A glutamine on one of the target's helices sat where two binder loops converged, a polar side chain amid largely hydrophobic neighbours. The target was a cytoplasmic protein from Streptomyces, or possibly one domain of it, and the binder was a nanobody. All structures and binding effects described here were predicted, and none was measured.

Target: MAATGLADVKVGDPLVLVTGNRFRGDEPVTVSRIGTKYLYVTLHGHERRERFDRKTGVEEGNVGIRARLMTQPQYDEMKQRESLFMELLAAGINVKHEVRPEVTTDQLRALLAVIKPAA

Starting binder: QVQLQESGGGLEQPGGSLRLSCATSGVTGRITAMGWYRQAPGKQRELVATFLDNGIGVYADFVEGRFTISRDNAKNTVYLQMNGLRPEDTAVYYCHAPIPIPGTPGFRLYWGQGTQVTVSS

This is the structural model for those sequences.
Amino acid sequence: MAATGLADVKVGDPLVLVTGNRFRGDEPVTVSRIGTKYLYVTLHGHERRERFDRKTGVEEGNVGIRARLMTQPQYDEMKQRESLFMELLAAGINVKHEVRPEVTTDQLRALLAVIKPAA
Amino acid sequence: QVQLQESGGGLEQPGGSLRLSCATSGVTGRITAMGWYRQAPGKQRELVATFLDNGIGVYADFVEGRFTISRDNAKNTVYLQMNGLRPEDTAVYYCHAPIPIPGTPGFRLYWGQGTQVTVSS
């Protein structure tokens, strides 16, 4: 049973580790320990040393590209948003990168509706 | 019934300015996006600018910097401030809004009747 957001996860729940590394894929992981501030996960049968913020899922650290834990619904939405941006770009609508975090998925669908026939 | 009404078009000199307005009526609820397309004679309709309901403007590359889209939240009216006008900006400018179809994930697209902008030297 997959949780909708990180607040609802329990030990044993599946999550997705999004690494940010284009040469490694994103990886399925399992919640192994839940602390007050941090989550820990098992990858390939072994609990990782890395700690992830309990609320945001972002790997603790202050340098480089930081990995992030997501629930499956969060991951699916991220992938949907990537697809929507690509469709918009292919249609000549370039949503600039710096504003993308502030554009909701519903707003992206509304933008795309201009270029797709109504059903 | 949803209606979009454009105004503010006209004749201008190169380098001049115009402000287009688009008012909506007949909409219940929040309009996620409203904006402007244009169509010049013999050309396909193209996006000019769209204002999202959280205040973000999305612009076609060819008009960013010269045109500014804004919204009067109290009146459901969207404006396009057009500065630095050029002859190639000559077109019919259409207001548009995709409105959610109740009970479906789809949108019905509404367009105004258009307002002519002519820029001639």

Residues were numbered sequentially along each chain, without an antibody numbering scheme. The glutamine was the target's Q107, contacted by binder T32 in CDR1 and by L52, D53 and N54 in CDR2. Each mutant was built on, and compared with, the best design so far, called the reference.

## Mutant 1: T50W and N54K

T50W with N54K, both in CDR2, weakened predicted binding. Binder T50 had rested against target L111, while N54 had hydrogen-bonded to target Q107 and the backbone of E102. The mutant could not be placed reliably, and the loss could not be assigned to either substitution.

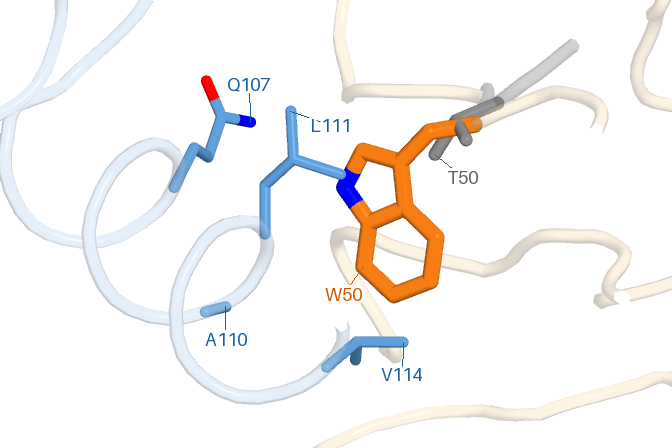
T50W near target Q107, A110, L111 and V114, with the old side chain in gray, the new one in orange and target residues in blue. In every panel, a dashed line is a polar contact in that particular model; only those that persist from model to model count as bonds in the text.

## Mutant 2: A33F and D53W

In silico, A33F in CDR1 with D53W in CDR2 lowered affinity. Binder A33 had only grazed target A110, and D53 had hydrogen-bonded to target Q107. No dependable binding position emerged, so crowding by either ring and loss of the hydrogen bond both remained possible causes.

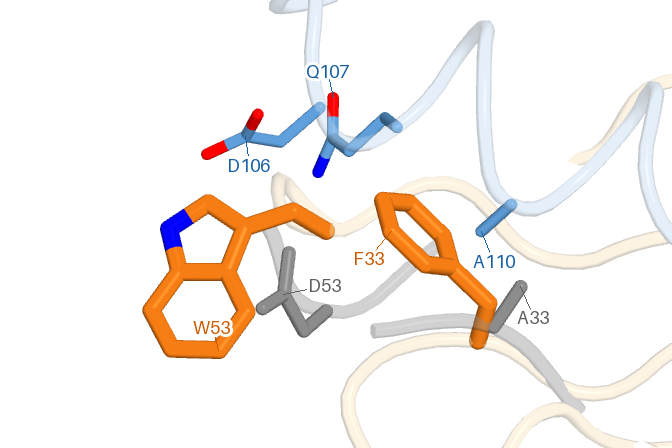
D53W and A33F, laid onto the earlier design's pose, near target D106, Q107 and A110.

## Mutant 3: N54R

Following N54R, the binder was expected to bind less tightly, and its placement became uncertain. Arginine might seem suited to the acidic target E102, but asparagine had bonded to that residue's backbone and to Q107. Those bonds probably required a short polar side chain.

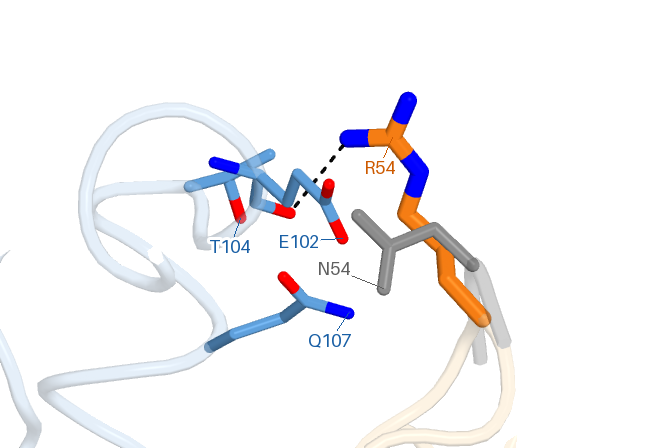
N54R near target E102, T104 and Q107.

## Mutant 4: A33I

For A33I, computed affinity decreased relative to the reference. Alanine had made only glancing contact with target A110. Isoleucine may have been too large for the gap, although the model was too uncertain to show a clash.

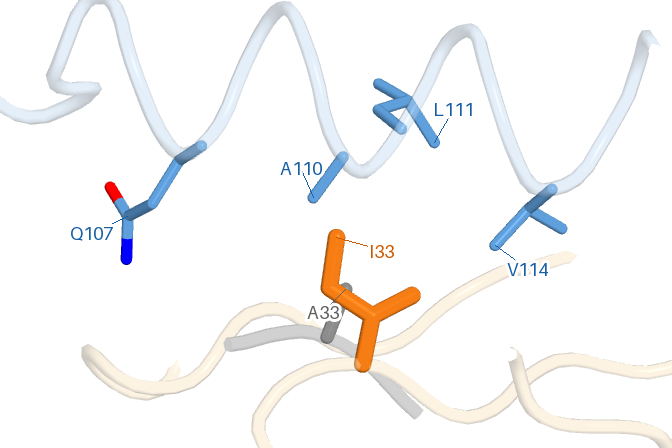
A33I near target Q107, A110, L111 and V114.

## Mutant 5: A33T

A33T was flagged for a predicted affinity loss, again without a trustworthy structure. Threonine is smaller than isoleucine, but its hydroxyl may have lacked a partner beside the methyl group of target A110.

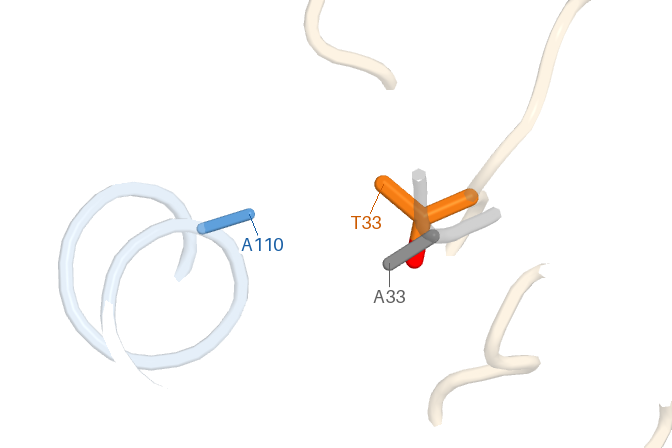
A33T near target A110.

## Mutant 6: D53T

D53T weakened modelled binding. The binder's aspartate had hydrogen-bonded to target Q107, and the mutant had no well-defined position on the target. Threonine, though polar, probably could not reproduce the carboxylate's reach and geometry.

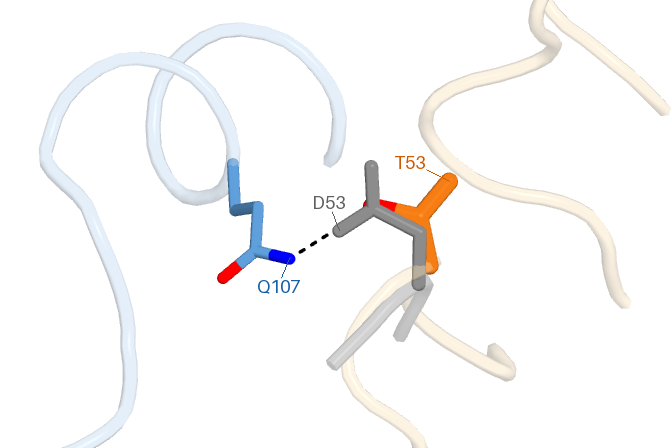
D53T near target Q107.

## Mutant 7: F107M

In silico, F107M in CDR3 lowered affinity. The binder's phenylalanine had lain across target R109, A110 and A113. The methionine mutant could not be positioned with confidence, suggesting that a flexible chain was a poor replacement for a broad, rigid ring.

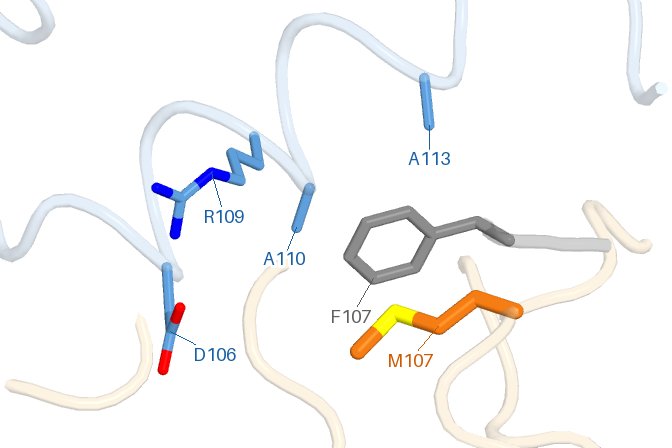
F107M, laid onto the earlier design's pose, near target D106, R109, A110 and A113.

## Mutant 8: L109F

Following L109F in CDR3, the binder was predicted to bind about as tightly as the reference. Leucine had just brushed target V114, whereas phenylalanine reached A113, P117 and A118, and binder P98 picked up target A113. The wider contact brought no clear benefit, so the starting design remained the reference.

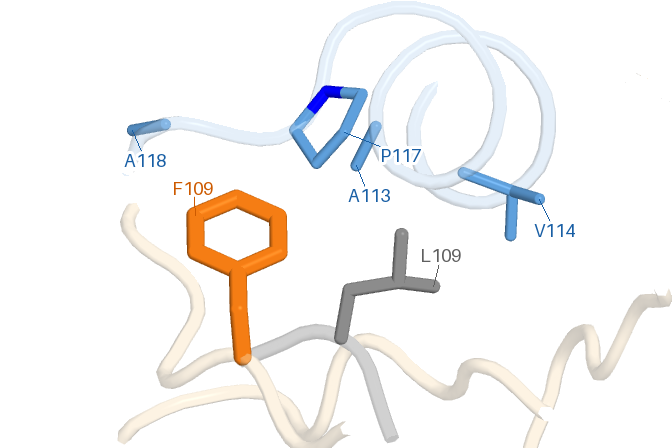
L109F near target A113, V114, P117 and A118.

## Mutant 9: L109V

For L109V, computed affinity increased. Where leucine had scarcely met target V114, valine nestled against both A113 and V114, and binder framework residue L47 gained contact with target I115. A compact, branched side chain apparently fitted this part of the helix better. L109V was carried forward.

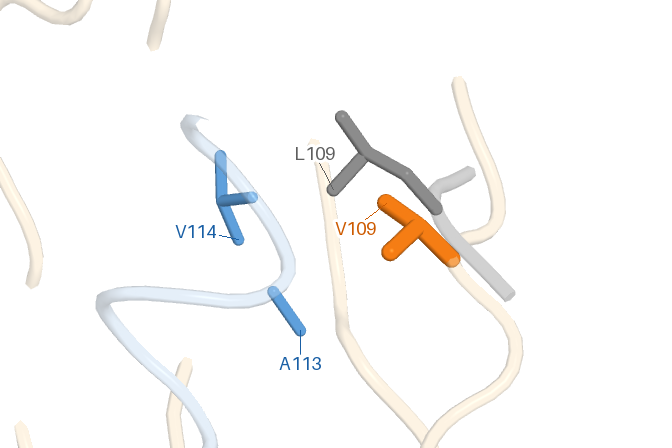
L109V near target A113 and V114.

## Mutant 10: I56P and Y59V

I56P with Y59V, both in CDR2, was flagged for a large predicted affinity loss. Binder I56 had leaned on target E102, and Y59 had skimmed the target loop at G92, I93 and N94. No reliable complex was obtained. Proline may have distorted CDR2, but neither substitution was tested alone.

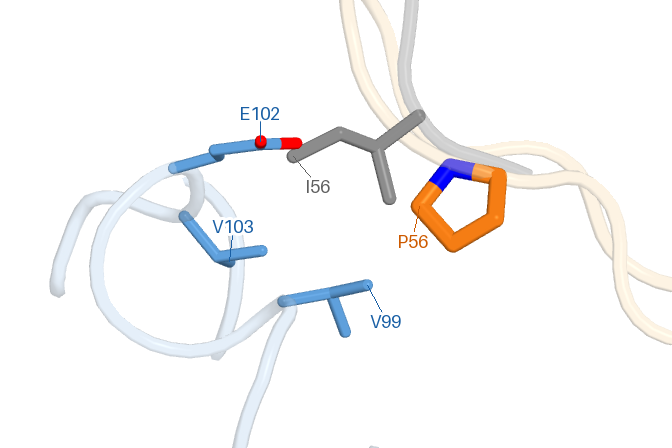
I56P near target V99, E102 and V103.

## Mutant 11: V58Y

V58Y in CDR2 left predicted binding about as it was. Tyrosine kept valine's contact with target L111 and added I93 and V95. Binder A33 and P98 gained contact with target A110 and A113, respectively, and H96 bonded to the backbone of V114.

However, binder L47 lost target I93, I56 lost E102, and D61 lost its backbone hydrogen bond to G92. Gains and losses seemed to cancel, and the reference stayed.

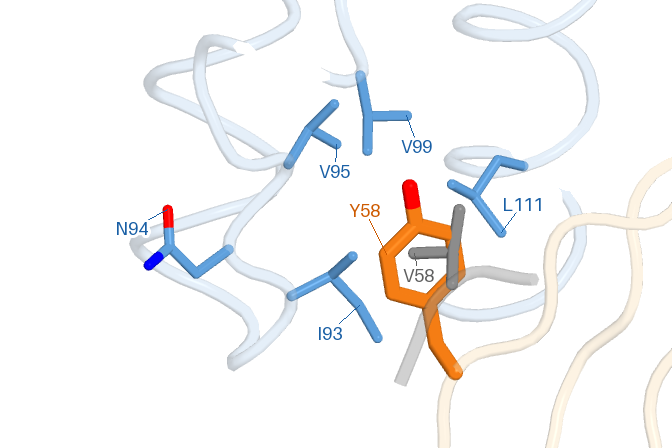
V58Y near target I93, N94, V95, V99 and L111.

## Mutant 12: V58L

In silico, V58L raised affinity. The side chain exchanged target L111 for I93 and V95, while binder L47 let go of target I115. Leucine appeared long enough to reach the hydrophobic loop without disturbing its neighbours as much as tyrosine had. V58L joined L109V in the reference.

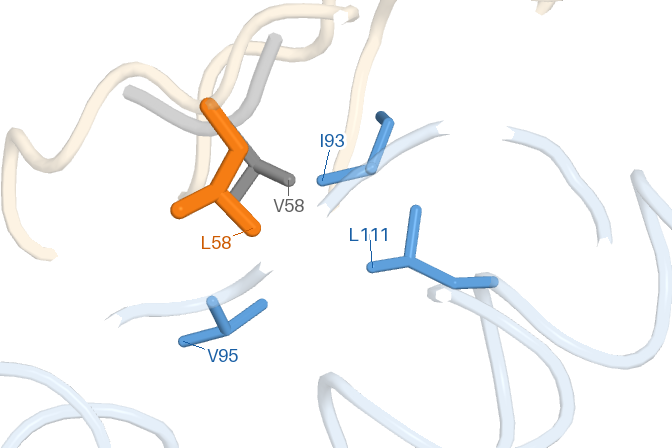
V58L near target I93, V95 and L111.

## Mutant 13: A33V

Following A33V, the binder was expected to bind about as tightly as the reference, and the substitution was not kept. Alanine had by now only grazed target L111, whereas valine met Q107, A110 and L111. Being smaller than isoleucine and lacking threonine's hydroxyl may have made valine tolerable, though those mutants had been built on an earlier reference.

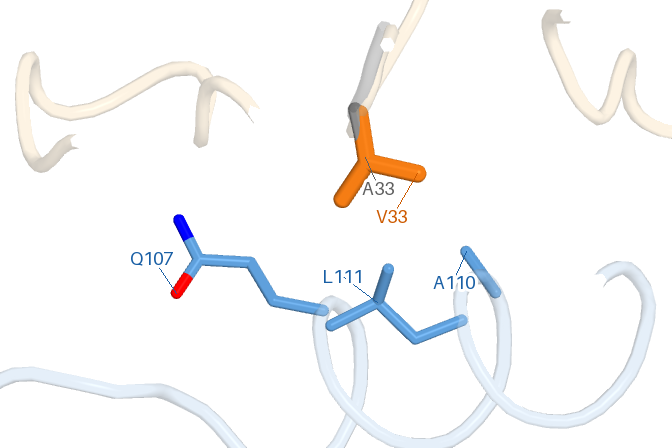
A33V near target Q107, A110 and L111.

## Mutant 14: N54L

For N54L, computed affinity decreased sharply, and no credible placement was found. Leucine resembles asparagine in size, but its side chain cannot hydrogen-bond to target Q107 or the backbone of E102. Together with N54R, this suggested that the position needed both suitable length and polarity.

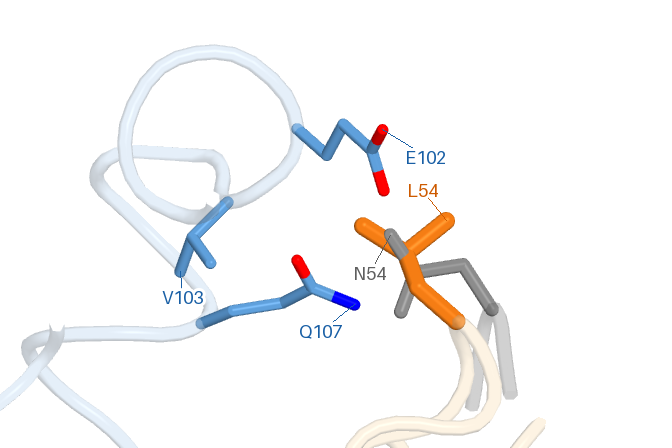
N54L near target E102, V103 and Q107.

## Mutant 15: Y59L

Y59L was flagged as probably neutral for predicted affinity and was not kept. Tyrosine had lightly touched target G92 and I93, and leucine only brushed I93. The ring evidently contributed little at this edge of the interface.

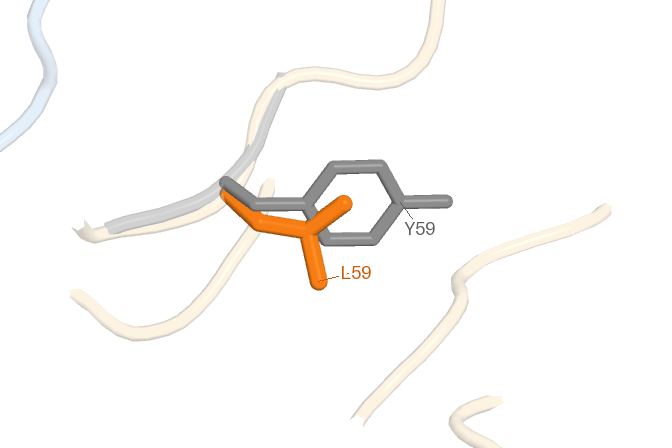
Y59L, with no target residue close enough to be drawn.

## Mutant 16: F107N

F107N weakened predicted binding. The binder's ring had covered target R109, A110 and A113, but asparagine made only faint contact with A110. As with methionine, the likely cost was the loss of a flat nonpolar surface against the helix.

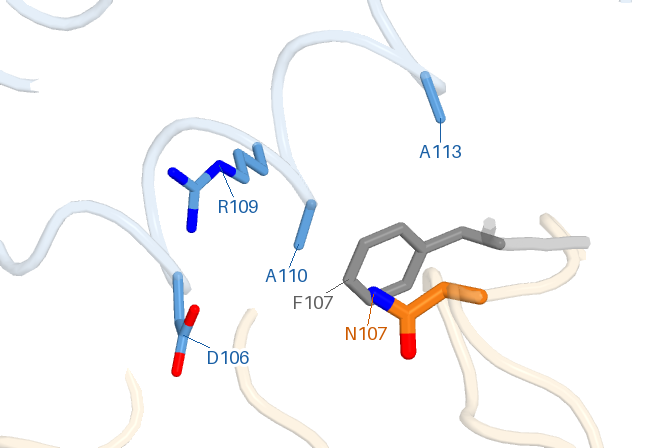
F107N near target D106, R109, A110 and A113.

## Mutant 17: I56R and L58G

In silico, I56R with L58G lowered affinity greatly. Arginine turned isoleucine's contact with target E102 into a salt bridge and reached V99, but glycine gave up leucine's hold on I93 and V95.

The binder shifted, with its L47 losing target I93 and its L52 losing V103 and Q107. Binder A33 and N54 gained packing against target A110 and Q107, respectively, and Y37 bonded to the backbone of V114. Lost hydrophobic contact plausibly outweighed these gains, although the substitutions were not separated.

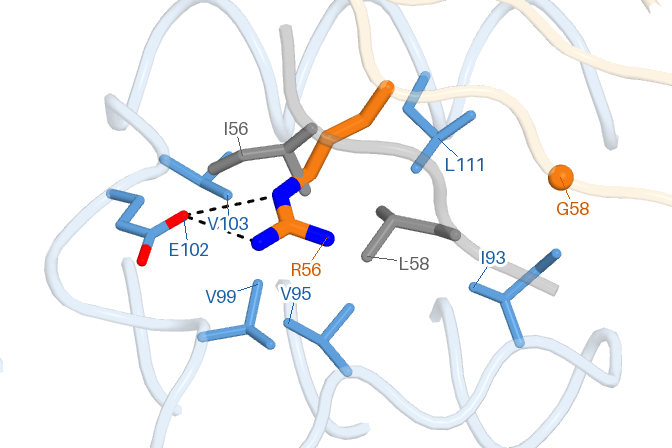
I56R and L58G near target I93, V95, V99, E102, V103 and L111.

## Mutant 18: Y59M and P98I

Following Y59M in CDR2 and P98I in CDR3, the binder was predicted to bind more tightly. Methionine, like tyrosine, merely skimmed target G92 and I93. Isoleucine retained proline's contacts with target A110 and V114 and added L111, while binder F107 lost target A113. Fuller packing at position 98 was a plausible explanation, but no mutant isolated it. Both substitutions were kept.

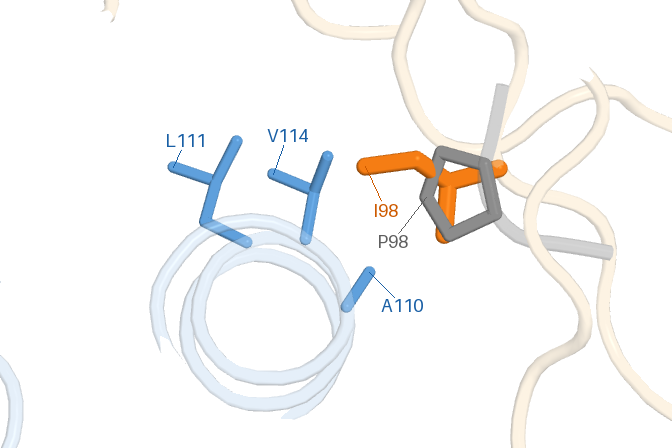
P98I near target A110, L111 and V114.

## What the predictions favored

The best design carried V58L, Y59M, P98I and L109V. Its predicted binding was far better than that of the starting design, with moderate confidence in the modelled interface.

Final binder: QVQLQESGGGLEQPGGSLRLSCATSGVTGRITAMGWYRQAPGKQRELVATFLDNGIGLMADFVEGRFTISRDNAKNTVYLQMNGLRPEDTAVYYCHAIIPIPGTPGFRVYWGQGTQVTVSS

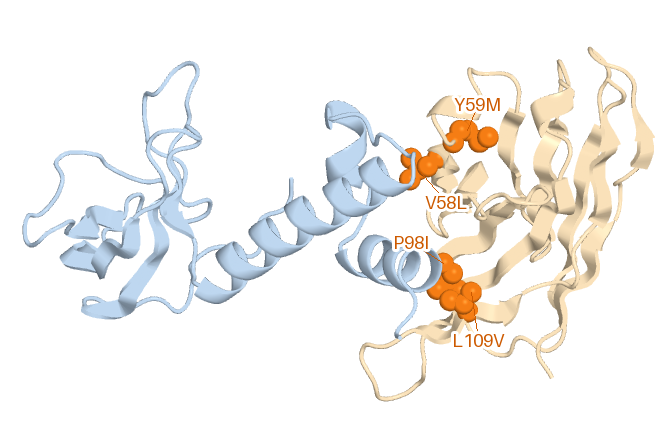
The final complex, with the target in pale blue, the binder in pale orange and side chains that differ from the start as orange spheres.

The predictions favored a precise polar contact beside well-fitted hydrophobic surfaces. Binder D53 and N54 were best left in place, bonding to target Q107 and, through N54, the backbone of E102. Along the target helix, the preferred binder residues were an aromatic ring at 107 over R109 and A110, a compact valine at 109 against A113 and V114, and, as part of a paired change, isoleucine at 98 against A110, L111 and V114. At the target loop, leucine at binder position 58 suited I93 and V95, while position 59 tolerated leucine or methionine.

Binder T32, T50, L52 and I56 completed the contacts around Q107 and E102, Y37, H96 and W111 met target V114, and L47 and D61 held the target loop. None of these was varied alone, so their preferences remained open.

The predictions argued against replacing binder D53, N54 or F107, and against isoleucine or threonine at 33, where alanine or valine sufficed. Proline at 56 and glycine at 58 also warranted caution, though each appeared only in a pair. Larger rings at 58 and 109 added contacts without improving predicted binding, whereas well-sized aliphatic side chains did improve it.